Scientist: The target is large ribosomal subunit protein uL24 from Deinococcus geothermalis: MPRPSAGSHHNDKLHVKKGDTVIVLRGKHKGQTGKVLLALPRDAKVVVEGVNLVTKHVKPSAANPQGGIEQREAALHASKVALVDPETGKPTRVRKAIVDGKKVRVAVKSGKVID

The starting design is a 72-residue minibinder: SDYESLEEYIDIMEYLFEMMDEEELARMAKDYIQELSDEEYEEAREILRERYRDNPEIYRKMLRMMEKFRNQ

Backbone model:
């Protein structure tokens, strides 16, 4: 069985990950919701679509070969956001669990596996 | 150990390269690049090569920056 190139690496530090819908709980963006575009576990931060837009000189990348002056989402500290449970549509805390030998997140209030 | 996959790691690095000035990039990207094993680093280069196959100038700039931080 081939070993995944980064399969031993997990985002064990954050309660949210790329693709989650989250809501901002405090700060100047309180009440805003959006999809997590990127998690930065080393920095305890997340990038949320449409939230915390700043004007930056962005460098060229595959998604934006020209770069230039754009509005882009700056990262937020992850403690400022909560996962929106896709089953209930409400904010929830998560806990980590092992299901079928795999680490998953479980919504605390609903008891549902989020992953 | 903090990432779901090497692709997610590269997404983080691209975000940092896009959003940060040279001083911030040197501080933050160095730790991410030095965290990779030699095998992971070579695989990351191949993923970037594929992502930037239509923009070889950008690919080469990113590789030079990665090599710089890898050797610090």
């Amino acid at each position: 069985m081939p070993r995944p190139s980064a399969g031993s690496h997990h985002n064990d530090k954050l309660h949210v990950k790329k693709g989650d819908t989250v809501i901002v709980l405090r700060g100047k963006h309180k009440g805003q919701t959006g999809k997590v575009l990127l998690a930065l576990p080393r920095d305890a931060k997340v990038v949320v679509e449409g939230v915390n837009l700043v004007t930056k000189h962005v460098k060229p990348s595959a998604a934006n070969p020209q770069g230039g002056i754009e509005q882009r989402e700056a990262a937020l500290h992850a403690s400022k956001v909560a996962l929106v449970d896709p089953e209930t549509g409400k904010p929830t805390r998560v806990r980590k669990a092992i299901v079928d030998g795999k680490k998953v997140r479980v919504a605390v209030k609903s008891g549902k596996v989020i992953d | 150990s903090d990432y779901e996959s090497l692709e997610e790691y590269i997404d983080i690095m691209e975000y940092l390269f896009e959003m940060m000035d040279e001083e911030e990039l040197a501080r933050m990207a160095k730790d991410y690049i030095q965290e990779l094993s030699d095998e992971e680093y070579e695989e990351a280069r191949e993923i970037l090569r594929e992502r930037y196959r239509d923009n070889p100038e950008i690919y080469r700039k990113m590789l030079r920056m990665m090599e710089k931080f890898r050797n610090q």

How does it sit?

Colleague: Every structure and effect on binding here comes from computation, not experiment. The binder's first helix lays Ile12 and Tyr15 across a hydrophobic patch, target Leu38, Leu40 and Val47, while its Glu18 and Met19 meet target Arg72. The second helix faces target Arg42 and Asp43. Binder Tyr52 and Ile58 reach the target loop spanning Pro60 to Pro65.

Scientist: In the first trial, is there any binding penalty from Leu16→Phe/Ile58→Ser?

Colleague: Essentially none is predicted, and no bonus either. Phe16 in the binder's first helix reaches target Leu40, but the small serine gives up most of isoleucine's contact with target Pro60 and Pro65. Gain and loss may cancel. The start remains the working design.

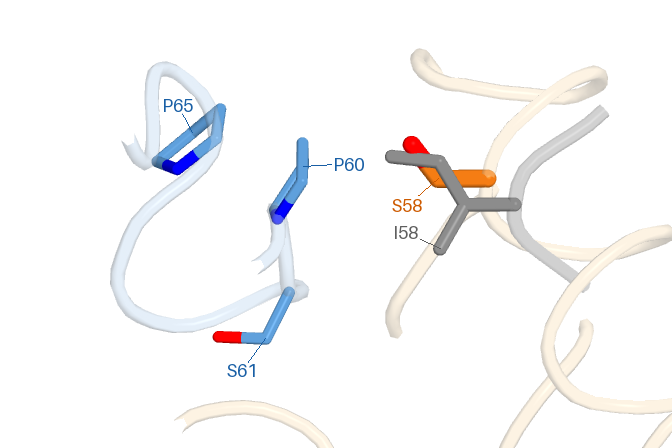
Ile58→Ser beside target Pro60, Ser61 and Pro65, with the old side chain gray, the new one orange and target residues blue. Each close-up shows one of several predicted models, with close polar atoms joined by dashes; the discussion ignores those that don't recur across predictions.

Scientist: Good or bad for binding: Glu4→Gln/Ile12→Leu?

Colleague: Neither, by prediction, so both are dropped. Binder position 4 loses only glancing contacts. At position 12, leucine keeps target Leu40 but lets go of Leu38, suggesting some tolerance for a different hydrophobic shape.

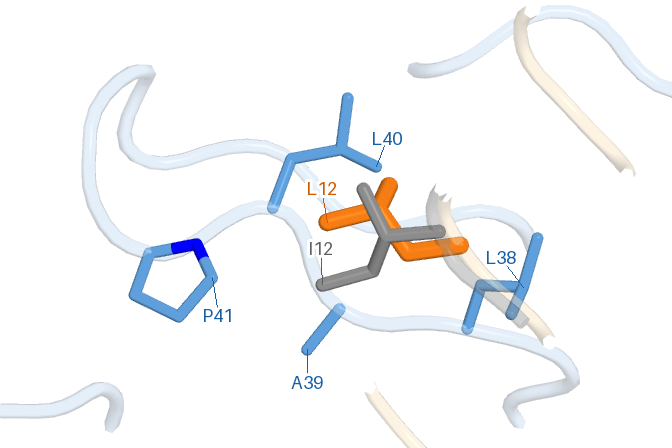
Ile12→Leu with target Leu38 through Pro41.

Scientist: Does binding survive Met28→His/Asp31→Asn intact?

Colleague: Yes, and it is predicted to improve. In the second helix, histidine hydrogen bonds to target Asp43, where methionine merely rests against it. Binder Asn31 only grazes target Arg42, while binder Tyr32 gains a hydrogen bond to that arginine's backbone. A polar partner probably suits the aspartate better, though this trial cannot separate the mutations. Both enter the working design.

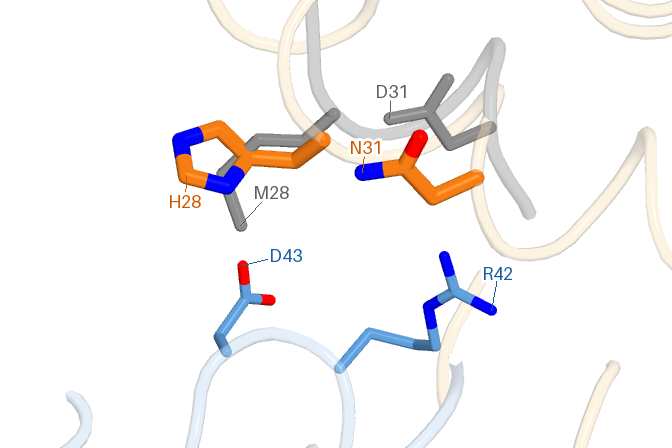
Met28→His/Asp31→Asn facing target Arg42 and Asp43.

Scientist: If we make Glu4→Met/Asn55→Asp/Lys61→Arg, do we lose affinity?

Colleague: No, we gain predicted affinity. Met4, in the binder's N-terminal loop, settles against target Pro41. Asp55, in another binder loop, meets target Ser61 and Ala62, hydrogen bonding to the latter's backbone. Binder Arg61 has no lasting partner. The binder shifts, gaining hydrogen bonds to target Arg42 and Asp43 but losing a salt bridge to target Lys18. No single mutation can take the credit, and all three carry forward.

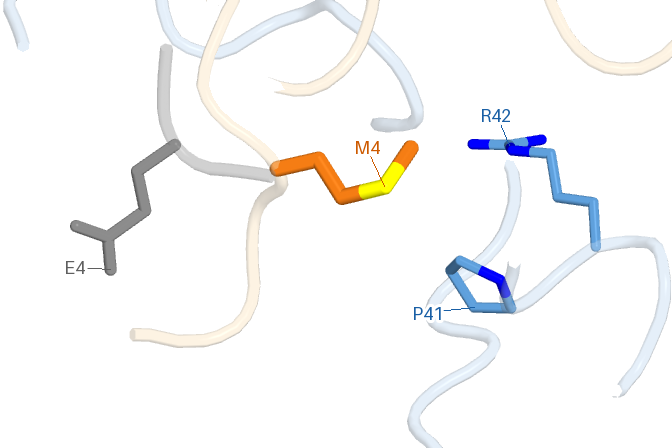
Glu4→Met near target Pro41 and Arg42, with the old binder overlaid on the new pose.

Scientist: Any binding penalty from Met65→Leu?

Colleague: None; it's a predicted bonus, and leucine stays. Neither side chain at this fourth-helix position holds the target, so any effect is presumably indirect. Binder Asp2 and Met4 gain backbone-to-backbone hydrogen bonds with target Asn11 and His9, respectively, while binder Asn31 loses its bond to target Asp43.

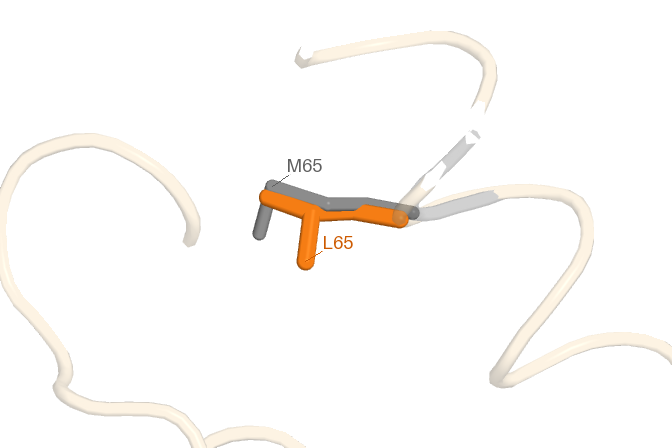
Met65→Leu, with no target residue close enough to draw.

Scientist: Is Tyr9→Arg/Asp54→Asn good or bad for binding?

Colleague: Bad, the prediction says. Binder Tyr9 leans on target His9, whereas arginine puts a positive charge near target Arg42, probably causing repulsion. Binder position 54 loses only a faint contact, and the new N-terminal backbone bonds disappear. The working design stands.

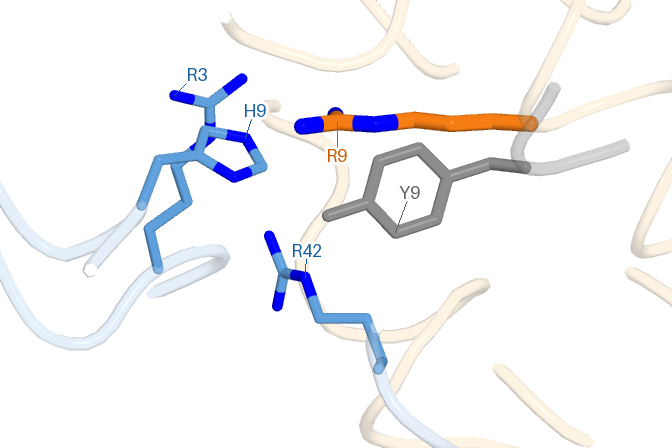
Tyr9→Arg among target Arg3, His9 and Arg42.

Scientist: Does binding survive Glu35→Pro/Tyr52→Gly intact?

Colleague: No, it weakens in the model, and neither is kept. Glu35, in the binder's second helix, forms a salt bridge with target Arg42 and a backbone hydrogen bond with target His9. Proline makes neither, and the binder moves. Binder Tyr52 has no stable target contact by now, but glycine, like proline, may unsettle a helix.

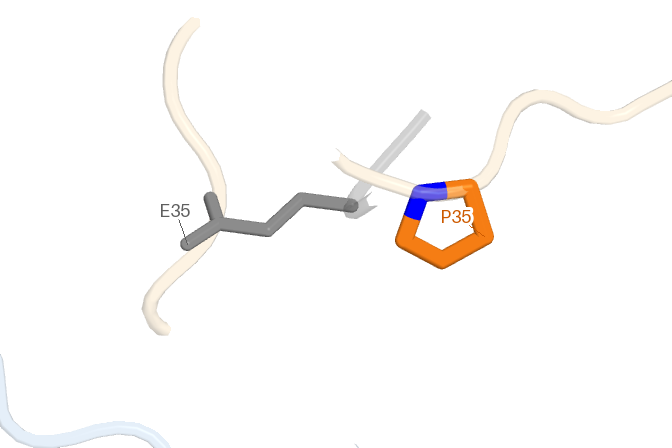
Glu35→Pro, with the old binder overlaid on the new pose and no target residue in range.

Scientist: If we make Met19→Val/Tyr32→Ile, do we lose affinity?

Colleague: Yes, predicted affinity falls sharply, so both are discarded. Binder Met19 normally lies against target Lys56, Arg72 and Ala74, and binder Tyr32 hydrogen bonds to target Arg42 and Asp43. Shorter, branched replacements plausibly cannot reach these partners, but the mutant cannot be placed reliably, so its contacts are unknown.

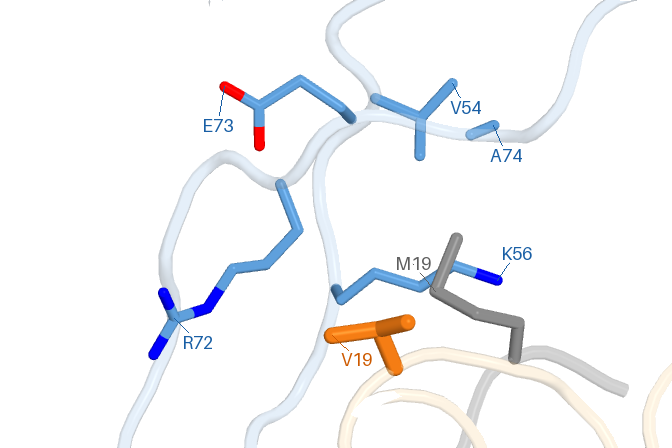
Met19→Val near target Lys56, Arg72 and Ala74.

Scientist: Any binding penalty from Asp2→Leu/Glu18→Asn?

Colleague: Yes, a predicted penalty. Binder Asp2 forms salt bridges with target Lys13 and Lys103, as binder Glu18 does with target Arg72. The neutral replacements forfeit these, and the binder repositions. Lost charge pairing at either site could be responsible, and both acids stay.

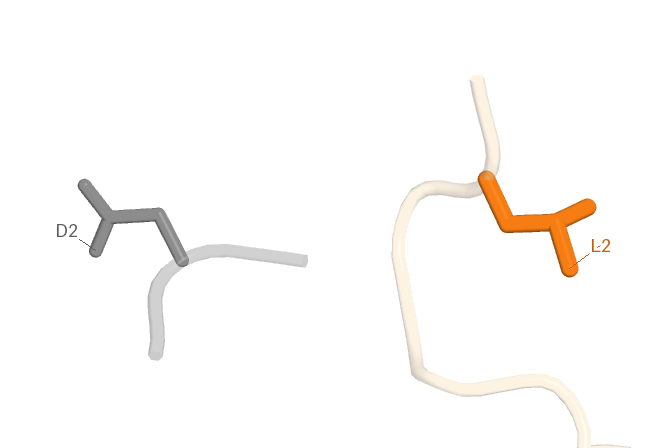
Asp2→Leu, with the old binder overlaid on the new pose and no target residue nearby.

Scientist: Good or bad for binding: Glu40→Gln?

Colleague: Bad, as modelled, so it is left out. This third-helix glutamate hydrogen bonds to target His9. Glutamine instead bonds to the backbone of target Pro4 and Ser5, and binder Met4 and Tyr9 also lose contacts with that histidine. The new bonds apparently cannot replace the network around it.

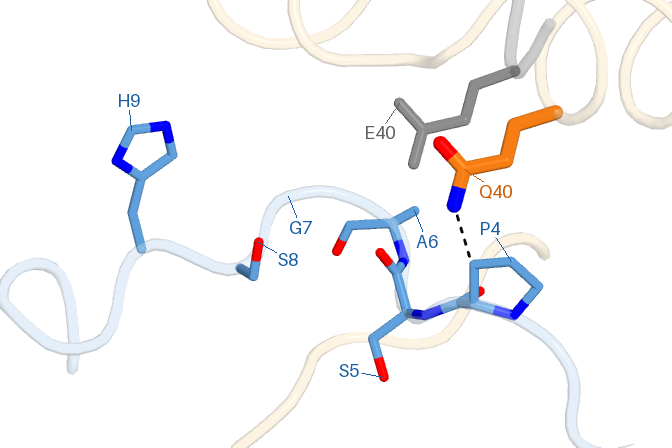
Glu40→Gln alongside target Pro4 through His9.

Scientist: Does binding survive Tyr9→Arg/Glu35→Pro/Glu46→Arg intact?

Colleague: No, it is expected to weaken. Target Arg42 both loses its salt bridge and acquires a like-charged neighbour, binder Arg9, which probably makes a poor electrostatic match. Binder position 46 has no steady partner either way. The pose changes, and none of these mutations is adopted.

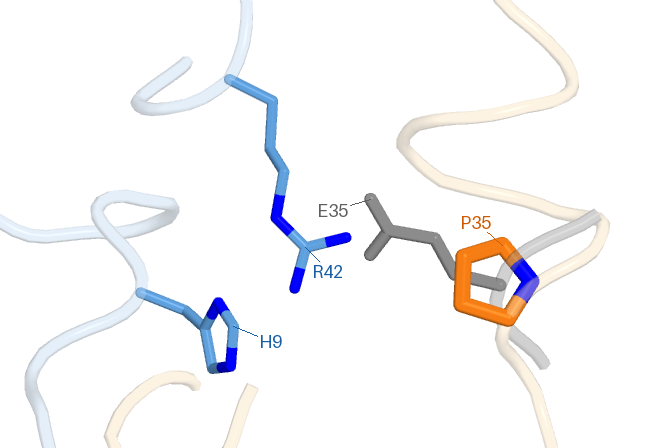
Glu35→Pro with target His9 and Arg42.

Scientist: If we make Ser1→Thr/His28→Tyr/Glu35→Lys, do we lose affinity?

Colleague: Yes, computed affinity drops steeply. Threonine, like serine, only brushes the target. Tyrosine touches target Asp43 without histidine's hydrogen bond, and lysine confronts target Arg42 with a positive charge. Both second-helix changes may contribute as the binder shifts. The working design is unchanged.

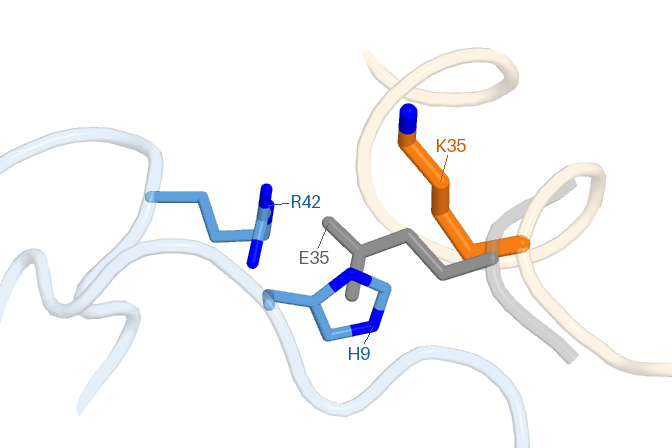
Glu35→Lys beside target His9 and Arg42.

Scientist: Any binding penalty from Tyr32→Phe?

Colleague: Yes, a large predicted penalty, so tyrosine stays. The mutation removes only a hydroxyl, yet leaves no trustworthy bound arrangement. Since tyrosine hydrogen bonds to target Asp43 and the backbone of Arg42, the likely lesson is that a ring alone is insufficient here.

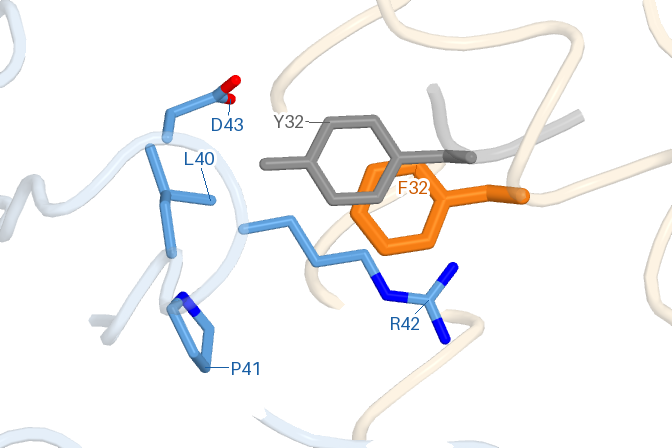
Tyr32→Phe with target Leu40 through Asp43.

Scientist: Good or bad for binding: Met4→Glu/Glu35→Pro?

Colleague: Very bad, by prediction, and both are set aside. Glutamate gives up methionine's contacts with target His9, Asn11 and Pro41, while proline abandons target His9 and Arg42. The binder moves, perhaps because neighbouring footholds vanish together.

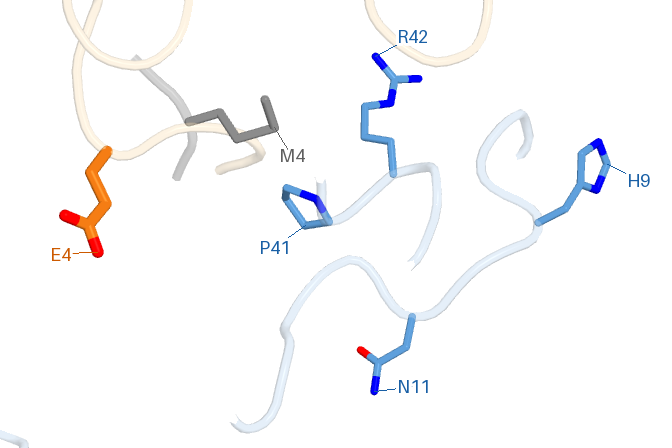
Met4→Glu near target His9, Asn11, Pro41 and Arg42.

Scientist: Does binding survive His28→Met/Asp55→Asn intact?

Colleague: No, modelled binding weakens greatly. Restoring these starting residues removes the hydrogen bonds to target Asp43 and the backbone of target Ala62. Methionine still touches the aspartate, but asparagine disengages from the target loop. Either loss could matter, and neither reversal is kept.

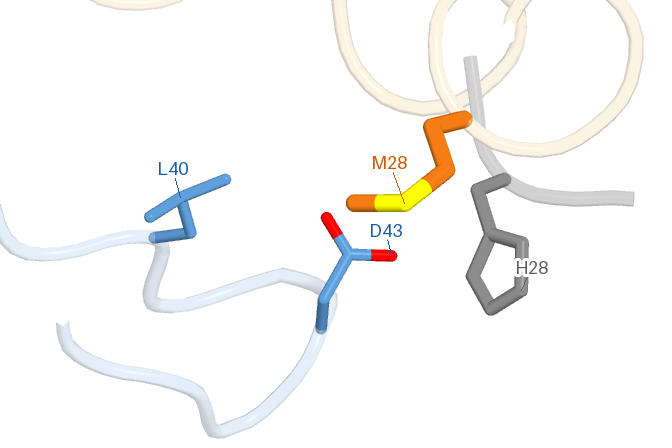
His28→Met beside target Leu40 and Asp43.

Scientist: If we make Met4→Glu/Tyr9→Thr/Asp11→Leu, do we lose affinity?

Colleague: Yes, expected affinity falls a long way. In a shifted pose, binder Glu4 pairs with target Arg42 but also approaches the negative target Asp12. Threonine loses tyrosine's contact with target His9, and leucine cannot keep the salt bridge to target Lys18. The new pairing seems poor compensation, and the working design holds.

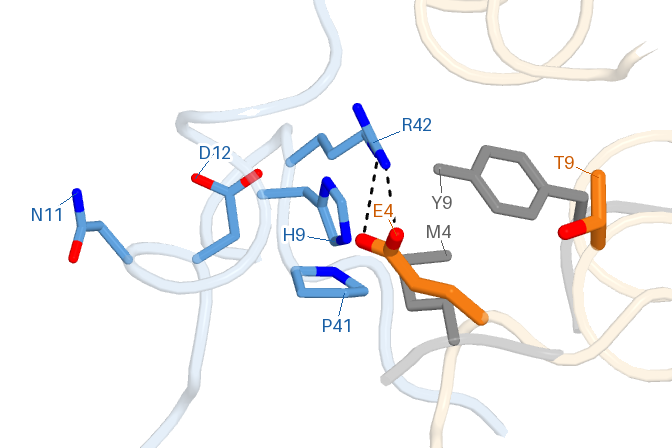
Met4→Glu/Tyr9→Thr among target His9, Asp12, Pro41 and Arg42.

Scientist: Any binding penalty from Tyr9→His/Glu18→Tyr/Asp55→Ala?

Colleague: Yes, a heavy one is predicted, so none carries forward. Binder Tyr18 lies against target Lys56 and Arg72 and hydrogen bonds to target Glu70, but the salt bridge is gone. Binder His9 and Ala55 merely skim the surface as the pose changes. Those losses apparently outweigh the new contacts.

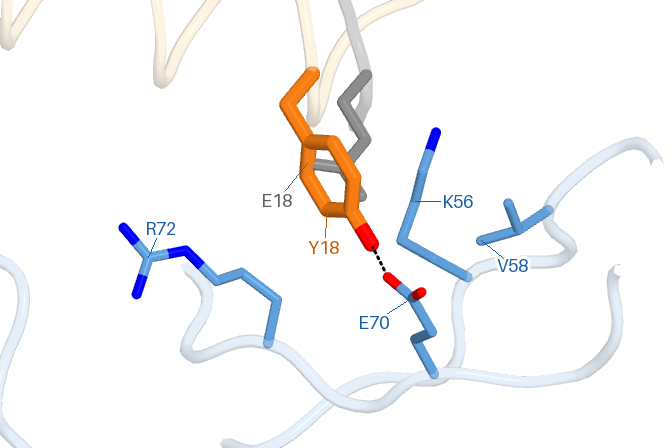
Glu18→Tyr with target Lys56, Val58, Glu70 and Arg72.

Scientist: Good or bad for binding: Met4→Lys/Tyr9→Thr?

Colleague: Bad, in the prediction, and both are dropped. Neither replacement holds the target, whereas both originals meet target His9. The binder shifts, and its Asp2 loses bonds to target Asn11 and Lys103. Methionine and tyrosine may help seat this whole end of the binder.

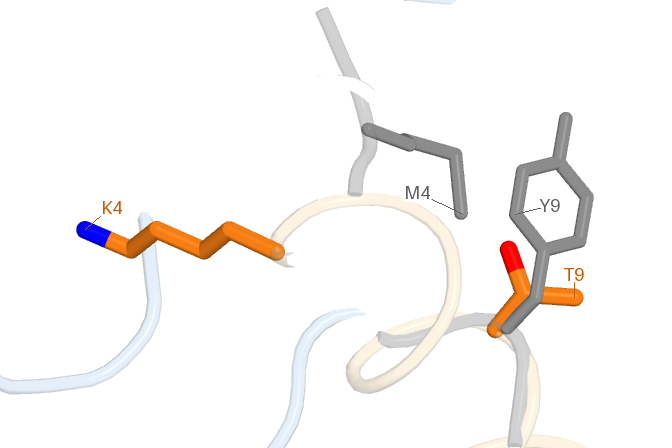
Met4→Lys/Tyr9→Thr, with the old binder overlaid on the new pose and no target residue close by.

Scientist: Does binding survive His28→Met alone?

Colleague: No, predicted binding weakens sharply. Methionine sits against target Asp43 without the hydrogen bond, and contacts with target Asn11 and Arg42 slip elsewhere. This isolates position 28 and supports the inference that histidine's bond matters, so histidine stays.

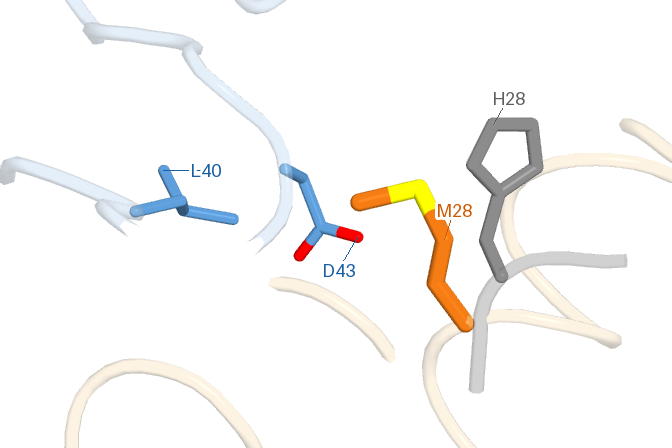
His28→Met with target Leu40 and Asp43.

Scientist: Which design comes out best overall?

Colleague: The one carrying Glu4→Met/Met28→His/Asp31→Asn/Asn55→Asp/Lys61→Arg/Met65→Leu. It is predicted to bind far better than the start, with a confidently modelled interface: SDYMSLEEYIDIMEYLFEMMDEEELARHAKNYIQELSDEEYEEAREILRERYRDDPEIYRRMLRLMEKFRNQ

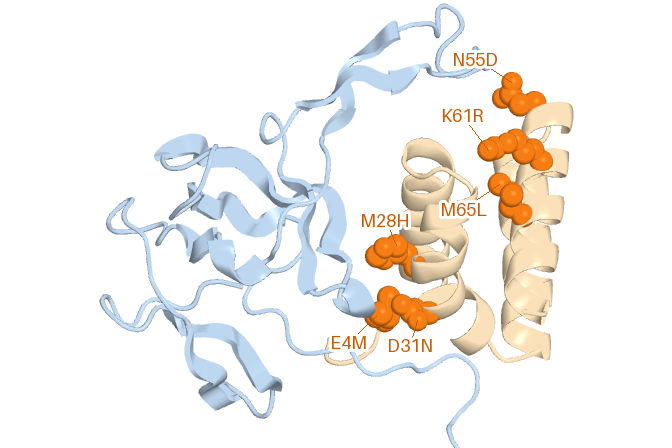
The final complex, with the target pale blue, the binder pale orange and side chains that differ from the start as orange spheres.

Scientist: So what does this target want from a binder?

Colleague: The predictions most clearly favor hydrogen-bonding partners for target Asp43, namely binder His28 and Tyr32. Single mutations also support binder Glu40, facing target His9, and binder Leu65, away from the interface.

With less certainty, because the evidence comes from combined mutations, they favor acids at binder positions 2, 11, 18 and 35 opposite the target's lysines and arginines, and binder Asp55 against target Ala62. They also favor binder Met4 and Tyr9 along the target's N-terminal stretch, and a long side chain like Met19 in the first helix. That helix's Ile12 and Tyr15 cover the hydrophobic patch, though Tyr15 is never varied.

The predictions argue against positive charges near target Arg42, proline at binder position 35, a charged residue at 4, methionine at 28, and stripping the hydroxyl from binder Tyr32.